Client: Which surface of the target, a bacterial YCII-related domain-containing protein, does this nanobody cover?

The target sequence is MRFMVIVKATQASEAGEMPSEELLAAMGRYNEELVKAGVMLAGEGLQPSAKGARVRFSGNARTVIDGPFAETRELIAGFWMFQVASLEEAIEWVKRCPNPFDGESEIEIRQVFEAEDFGEEFTPELREREERLRAELEKRN

The starting nanobody is EVQLVESGGGLVQAGGSLRLSCVASGINANLINVAWYRQPPGNERDWVATIADEYTLYADSVKGRFTVSRDNAKNTLYLQMNSLEPEDTATYYCWDNLRKIWGQGTLVTVSS

Backbone model:
Amino acid sequence: MRFMVIVKATQASEAGEMPSEELLAAMGRYNEELVKAGVMLAGEGLQPSAKGARVRFSGNARTVIDGPFAETRELIAGFWMFQVASLEEAIEWVKRCPNPFDGESEIEIRQVFEAEDFGEEFTPELREREERLRAELEKRN
Amino acid sequence: EVQLVESGGGLVQAGGSLRLSCVASGINANLINVAWYRQPPGNERDWVATIADEYTLYADSVKGRFTVSRDNAKNTLYLQMNSLEPEDTATYYCWDNLRKIWGQGTLVTVSS
């Protein structure tokens, strides 16, 4: 199973405050652990929402909404993609993470769709096309 | 090309112990991220334990009772099950997370 592991933003991260050298070193060691274990597929930190935008869709309309965005705990400061056996295992891996911020913070864990989860509307032709695109992306890396 | 074969299942009384083995055959590759699952009769397959690189992780239901280990020289994954309870009755499977392959399963029955 794959899981998106989402570091929720804080007031400090949205204000652009940088992690300490100590926290960066601890997160680096955690990331090494995940890589050695074959758990981490991807992981990145994100800039504050002030450097971002949303595109709102309404019929044929496309509206650009510049950051920053409200509801800080609804925002994302970073993520991983995990390859693990279950949600319970993903939780155990996340418990090993250093606290990403001073004070209280949260990491949200969400299961990623696999091809078999989409049912009959995801036809063999559509699946084959998706597989070709994924393979092309892997060649570029 | 890699196959997983479980063994060591059987009938055991509550409070007893049992050791399961899972042998990987085929091209000699490291068992980097391997897990035990179990499927109780009439239920879905549940995660039990993982050994990934040098790390071990356990489901809450088995912590302190079960120990996962591996012998890289023999390409073998082990599950030591102590203080067995009737709720541990299931077919036990090994899983290679990187190769995405299952073993055939071994039945464990815990009598009260």

Consultant: It covers the end of a helix and the adjoining loop, from E33 to G38, plus a strand, loop and helix running from Q83 to R96. Numbering is sequential along each chain, with no antibody scheme. All structures and binding outcomes here come from computer prediction rather than measurement.

Client: How is binding affected by the replacement N97->D in CDR3?

Consultant: Negatively, in the prediction. The binder's N97 hydrogen-bonds to the backbone of target Q83, whereas the mutant has no reliable placement on the target. Aspartate is similar in size but charged, and lacks the amide's donor group, so I infer that donation matters here. The starting design remains the incumbent, our best so far.

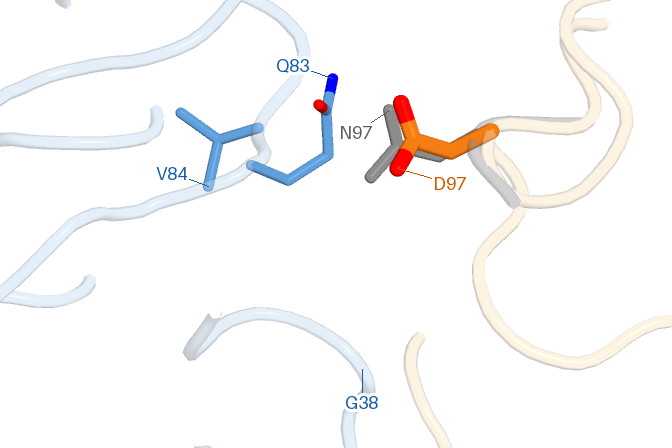
N97->D laid onto the incumbent's pose, with the old side chain gray, the new one orange, and target G38, Q83 and V84 blue. These views use one predicted model apiece and draw its polar contacts as dashes; some don't hold up in repeat predictions, and the text doesn't count them.

Client: Classify binding after D53->W in CDR2 as increased, decreased or unchanged.

Consultant: Decreased, as modelled. The binder's D53 rests against target K36 and forms a salt bridge with it. With tryptophan, no dependable complex emerges. Either the lost charge or the added bulk could be responsible.

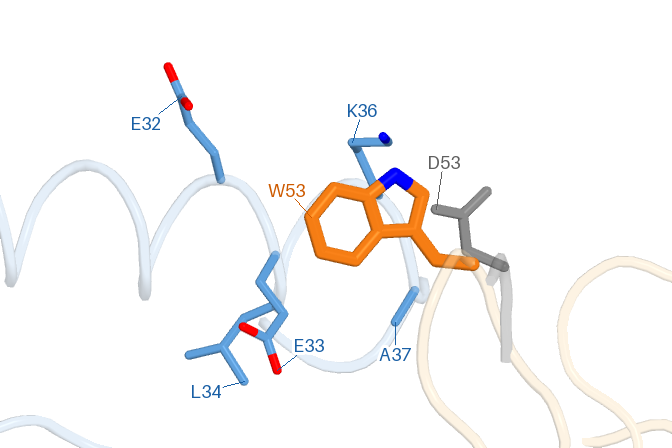
D53->W superposed on the incumbent's pose, near target E33, K36 and A37.

Client: Do A52->V and A59->V together improve affinity?

Consultant: No, predicted affinity drops. In CDR2, A52 nestles against target A37 and W93, while A59 only grazes target E88. The mutant's position is uncertain. A branched valine may crowd the snug site at 52, but the pair doesn't let me blame either replacement alone.

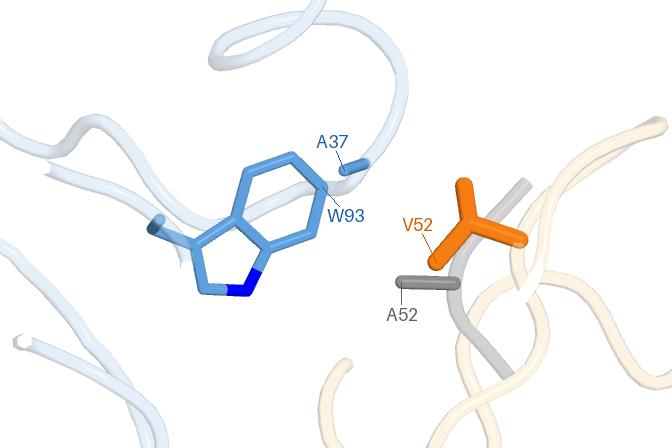
A52->V with target A37 and W93.

Client: Predict which way K100->W in CDR3 shifts affinity.

Consultant: Downward; affinity likely drops. The binder's K100 only brushes target Q83, yet the tryptophan mutant finds no convincing binding arrangement. So faint a contact doesn't explain the loss.

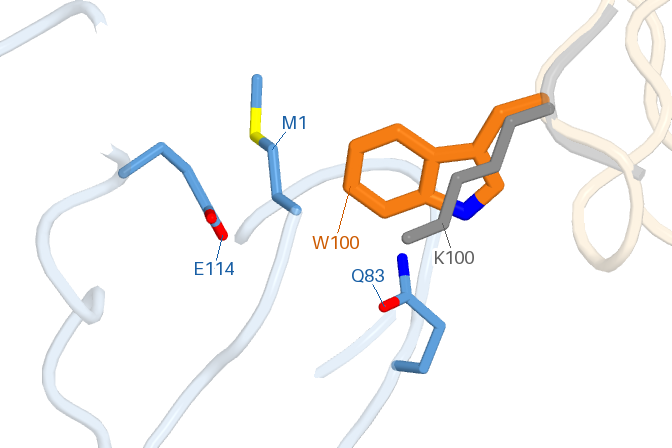
K100->W on the incumbent's pose, with target M1, Q83 and E114.

Client: Briefly: Y58->L with N97->S, and binding?

Consultant: The pair is predicted to impair it. Y58 in CDR2 makes only glancing contact with target E92, while N97 bonds to the target's Q83 backbone. The mutant can't be placed with confidence. Serine may be too short to keep that bond, though losing the aromatic ring at 58 could also contribute.

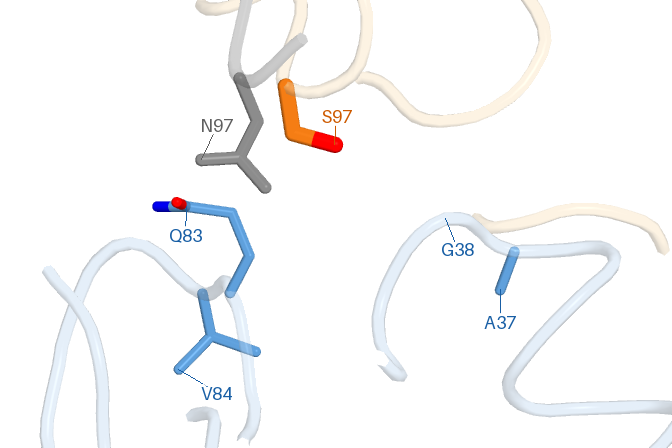
N97->S beside target A37, G38, Q83 and V84.

Client: How does D53->Q affect binding?

Consultant: Negatively, by the prediction. Glutamine is polar but neutral, so it cannot reproduce the salt bridge to target K36, and no trustworthy pose results. As it is much smaller than tryptophan, lost charge now looks a likelier explanation than bulk alone.

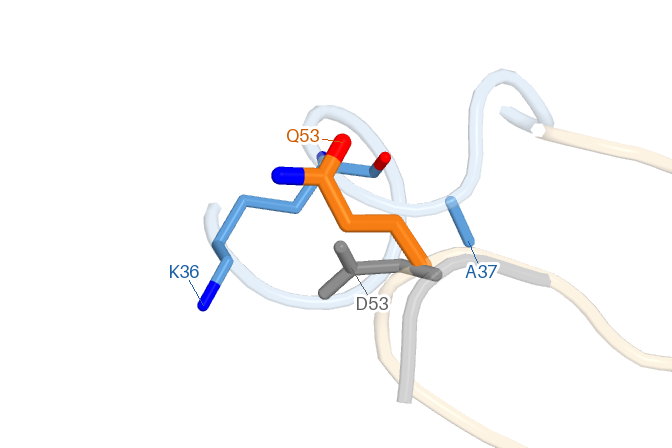
D53->Q overlaid on the incumbent's pose, beside target K36 and A37.

Client: With D53->S, is binding increased, decreased or unchanged?

Consultant: Computed binding is decreased. Serine should fit easily, but it too gives up the charge pairing with target K36, and the complex is left poorly defined. Large, medium and small neutral side chains all fare worse, suggesting that the carboxylate helps hold this incumbent in place.

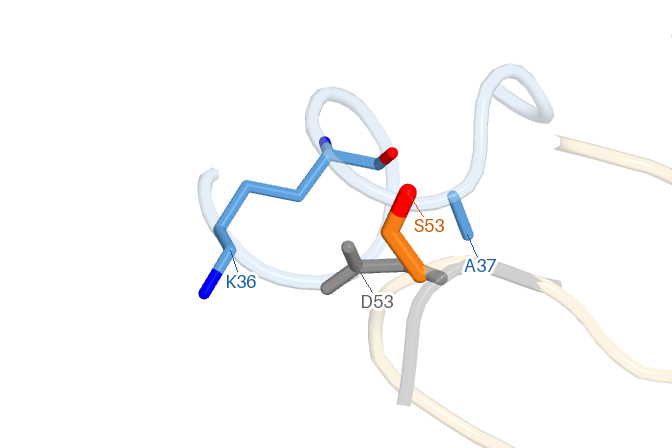
D53->S on the incumbent's pose, with target K36 and A37.

Client: Does combining N33->Y with N97->H improve affinity?

Consultant: No, affinity is expected to drop. The binder's N33, in CDR1, hydrogen-bonds to the backbone of target A37, as N97 does to that of Q83. With rings at both positions, no clear binding mode appears. They may fit poorly so close to the target's main chain, but their effects can't be separated.

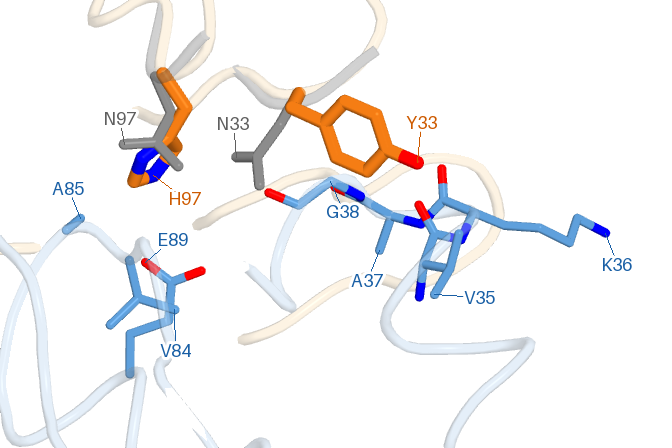
N33->Y and N97->H laid onto the incumbent's pose, near target A37, G38, V84 and A85.

Client: In which direction do N97->Q and L98->M move affinity?

Consultant: Downward, most likely. In the incumbent's CDR3, N97 holds the target's Q83 backbone and L98 lies against target G38; the mutant has no secure placement. Glutamine keeps the amide but extends it by a carbon, which could spoil the bond geometry. The methionine may share responsibility.

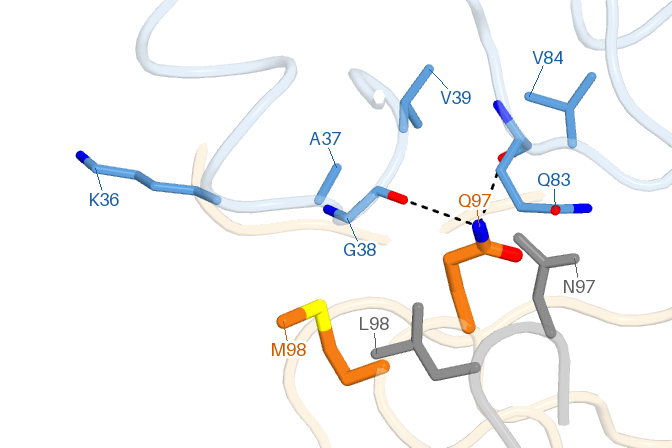
N97->Q and L98->M with target A37, G38, Q83 and V84.

Client: Briefly: L98->I alone and binding?

Consultant: No real effect is predicted. Leucine sits against target G38, while isoleucine only skims it. That looser contact seems to cost little, suggesting some tolerance of hydrophobic shape here. We keep the incumbent and its leucine.

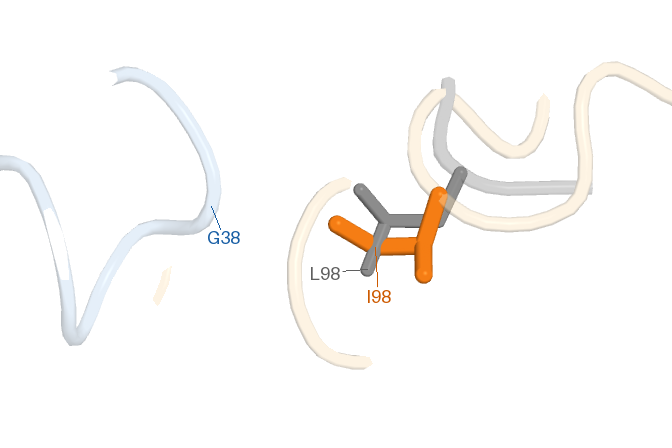
L98->I next to target G38.

Client: How is binding affected by A52->I?

Consultant: Negatively, as computed. Alanine's methyl group fits against target A37 and W93, while isoleucine leaves the pose unresolved. This time position 52 changes alone, and the result agrees with the valine-containing mutant. I infer that there is little room, even for a side chain that suits the hydrophobic surroundings.

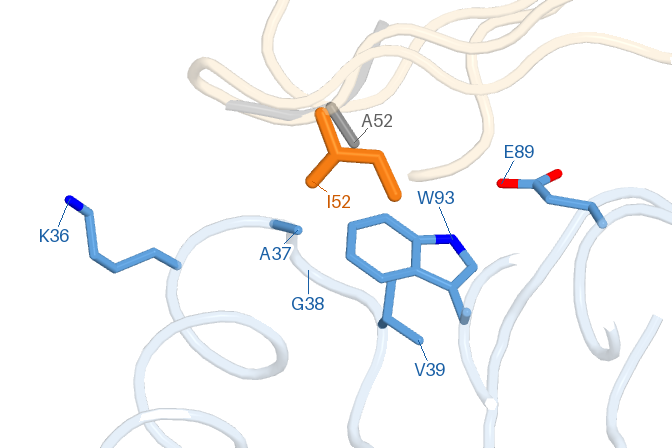
A52->I superposed on the incumbent's pose, near target A37, E89 and W93.

Client: Classify the effect of N33->F on binding.

Consultant: Predicted binding is decreased. Phenylalanine's side chain cannot make the hydrogen bond that asparagine offers the target's A37 backbone, and no credible complex forms in the model. The ring may also be too large, as tyrosine may have been.

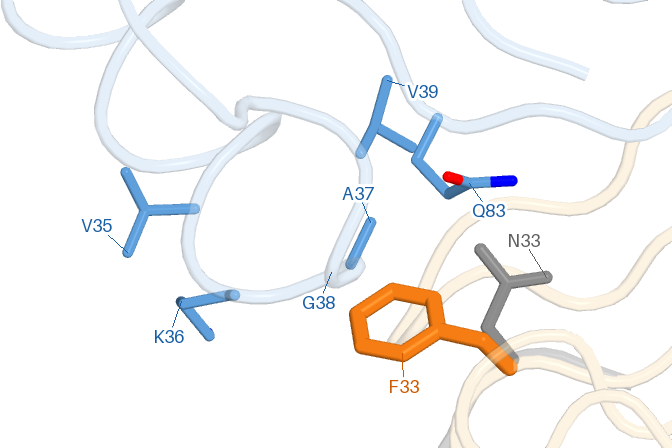
N33->F on the incumbent's pose, near target K36, A37, G38 and Q83.

Client: Is affinity improved by E54->Y together with L57->I?

Consultant: No, modelled affinity drops. In CDR2, E54 has no persistent target contact, whereas L57 leans on target E92 and W93. How the mutant would sit is unclear. Branching nearer the backbone at 57 could disturb that fit, but I can't exclude an effect of the tyrosine on the loop.

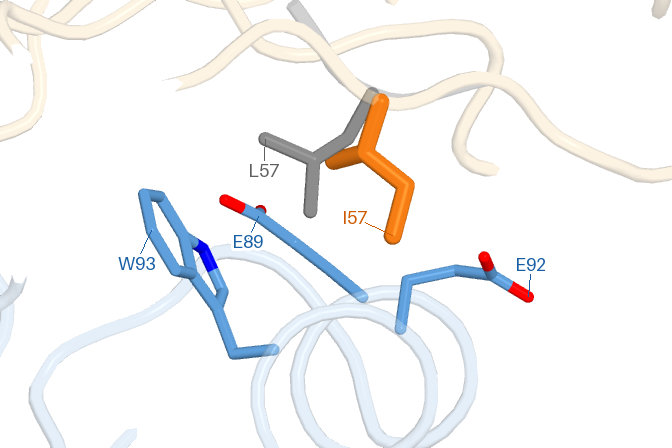
L57->I laid onto the incumbent's pose, with target E89, E92 and W93.

Client: Predict the direction of the affinity shift for N33->M.

Consultant: Downward; affinity likely drops. Methionine is more flexible than a ring, but it is longer than asparagine and a poor substitute for its hydrogen bond to target A37. Again the binder isn't placed reliably. Flexibility apparently doesn't make a large nonpolar residue acceptable here.

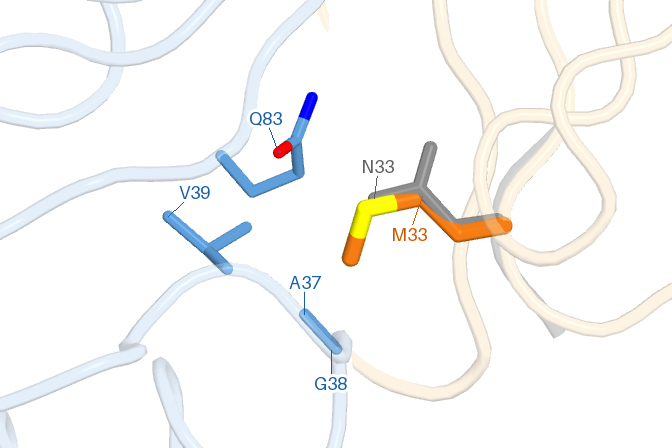
N33->M overlaid on the incumbent's pose, beside target A37, G38, V39 and Q83.

Client: Briefly: Y55->T in CDR2 and binding?

Consultant: It improves predicted binding. The binder's tyrosine lies against target E33, W93 and R96. Threonine retains contact with W93 and R96 and gains a hydrogen bond to E33. A hydroxyl held close to the binder's backbone seems better placed for that glutamate than one at the tip of a ring. This mutant becomes the incumbent.

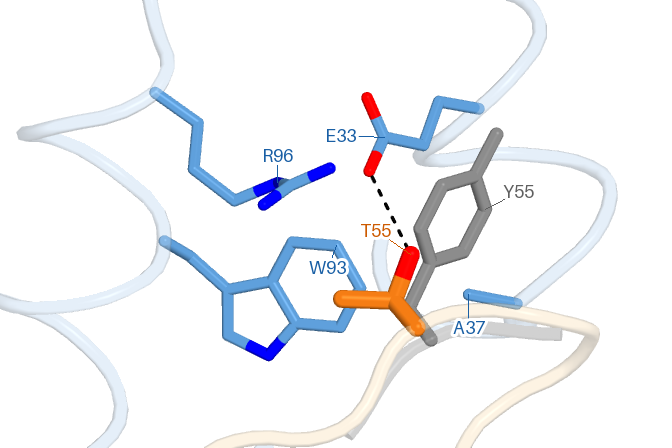
Y55->T with target E33, A37, W93 and R96.

Client: On that incumbent, how is binding affected by N33->S?

Consultant: Positively, in the model. Serine preserves the hydrogen bond to the target's A37 backbone with a smaller side chain. Elsewhere, the binder's framework Y37 trades a bond to the backbone of target A85 for close contact with target S86 and hydrogen bonds to its side chain and backbone. Binder D53 loses contact with target A37, and binder D60 loses its backbone bond to target E88.

I infer that a small polar residue lets the binder settle differently, which also fits the poorer results with bulky ones. S33 joins T55 in the new incumbent.

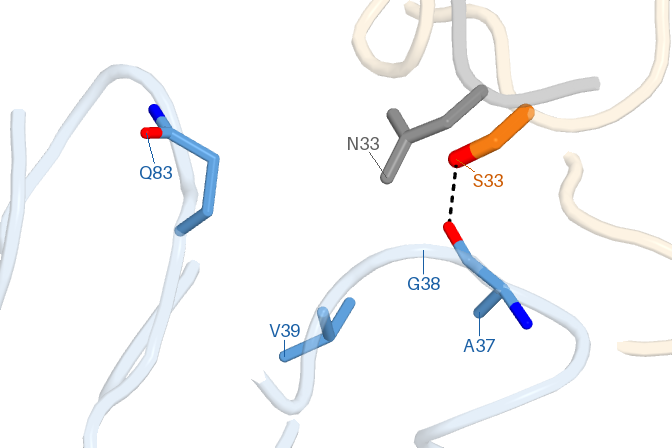
N33->S beside target A37, G38, V39 and Q83.

Client: Classify T55->S with A59->K: is binding increased, decreased or unchanged?

Consultant: Increased, according to the prediction. Serine at 55 keeps the hydrogen bond to target E33 and nestles against E33 and W93, though it gives up contact with R96. At 59, lysine turns alanine's marginal contact with target E88 into a salt bridge. A positive charge plausibly suits this acidic patch, but neither replacement can take sole credit. Both are carried forward.

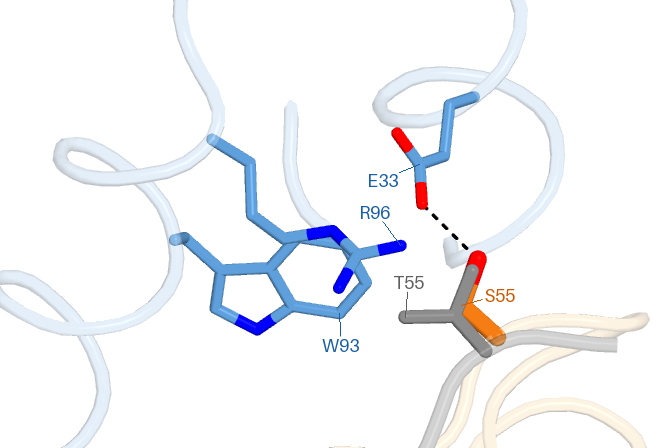
T55->S with target E33, W93 and R96.

Client: Does N30->G in CDR1 improve affinity?

Consultant: No, predicted affinity is about steady. Neither asparagine nor glycine makes a lasting target contact from this position, which probably explains the indifference. The incumbent keeps N30.

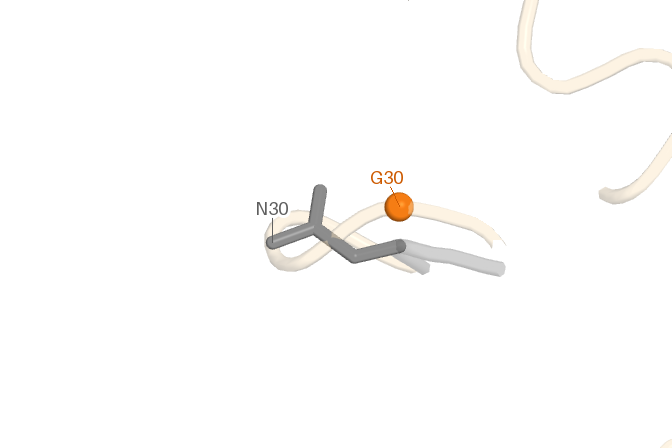
N30->G, with no target residue close enough to be drawn.

Client: Which design is best overall?

Consultant: The one carrying N33->S, Y55->S and A59->K. It is predicted to bind far better than the start, although its modelled interface is only moderately confident.

Its sequence is EVQLVESGGGLVQAGGSLRLSCVASGINANLISVAWYRQPPGNERDWVATIADESTLYKDSVKGRFTVSRDNAKNTLYLQMNSLEPEDTATYYCWDNLRKIWGQGTLVTVSS

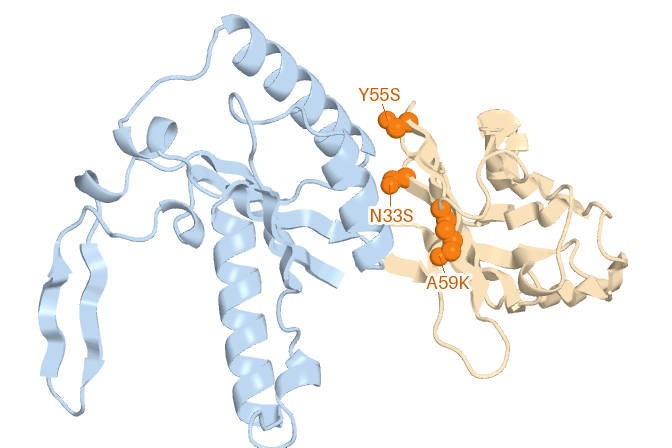
The whole final complex, with the target pale blue, the binder pale orange and the side chains that differ from the start as orange spheres.

Client: What does this target want from a binder?

Consultant: The predictions favor compact polar side chains facing its exposed backbone: serine at binder position 33 for target A37, and asparagine at 97 for target G38 and Q83. They also favor a small hydroxyl-bearing residue at 55 to bond with target E33.

Around target W93, they favor close hydrophobic contact from alanine at 52 and leucine at 57. Leucine or isoleucine serves at 98, beside target G38. In the binder's framework, Y37 meets target A85, S86 and E89, while W47 covers target E88, E89 and E92. Those residues are never varied, nor is binder T50, which bonds to target E89, so their alternatives are unknown.

For charge, the predictions favor lysine at 59 opposite target E88, though only tested alongside serine at 55, and aspartate at 53 beside target K36, though the final model shows contact there without the original salt bridge. They argue against bulky residues at 33, larger branched ones at 52, neutral ones at 53, aspartate at 97 and tryptophan at 100.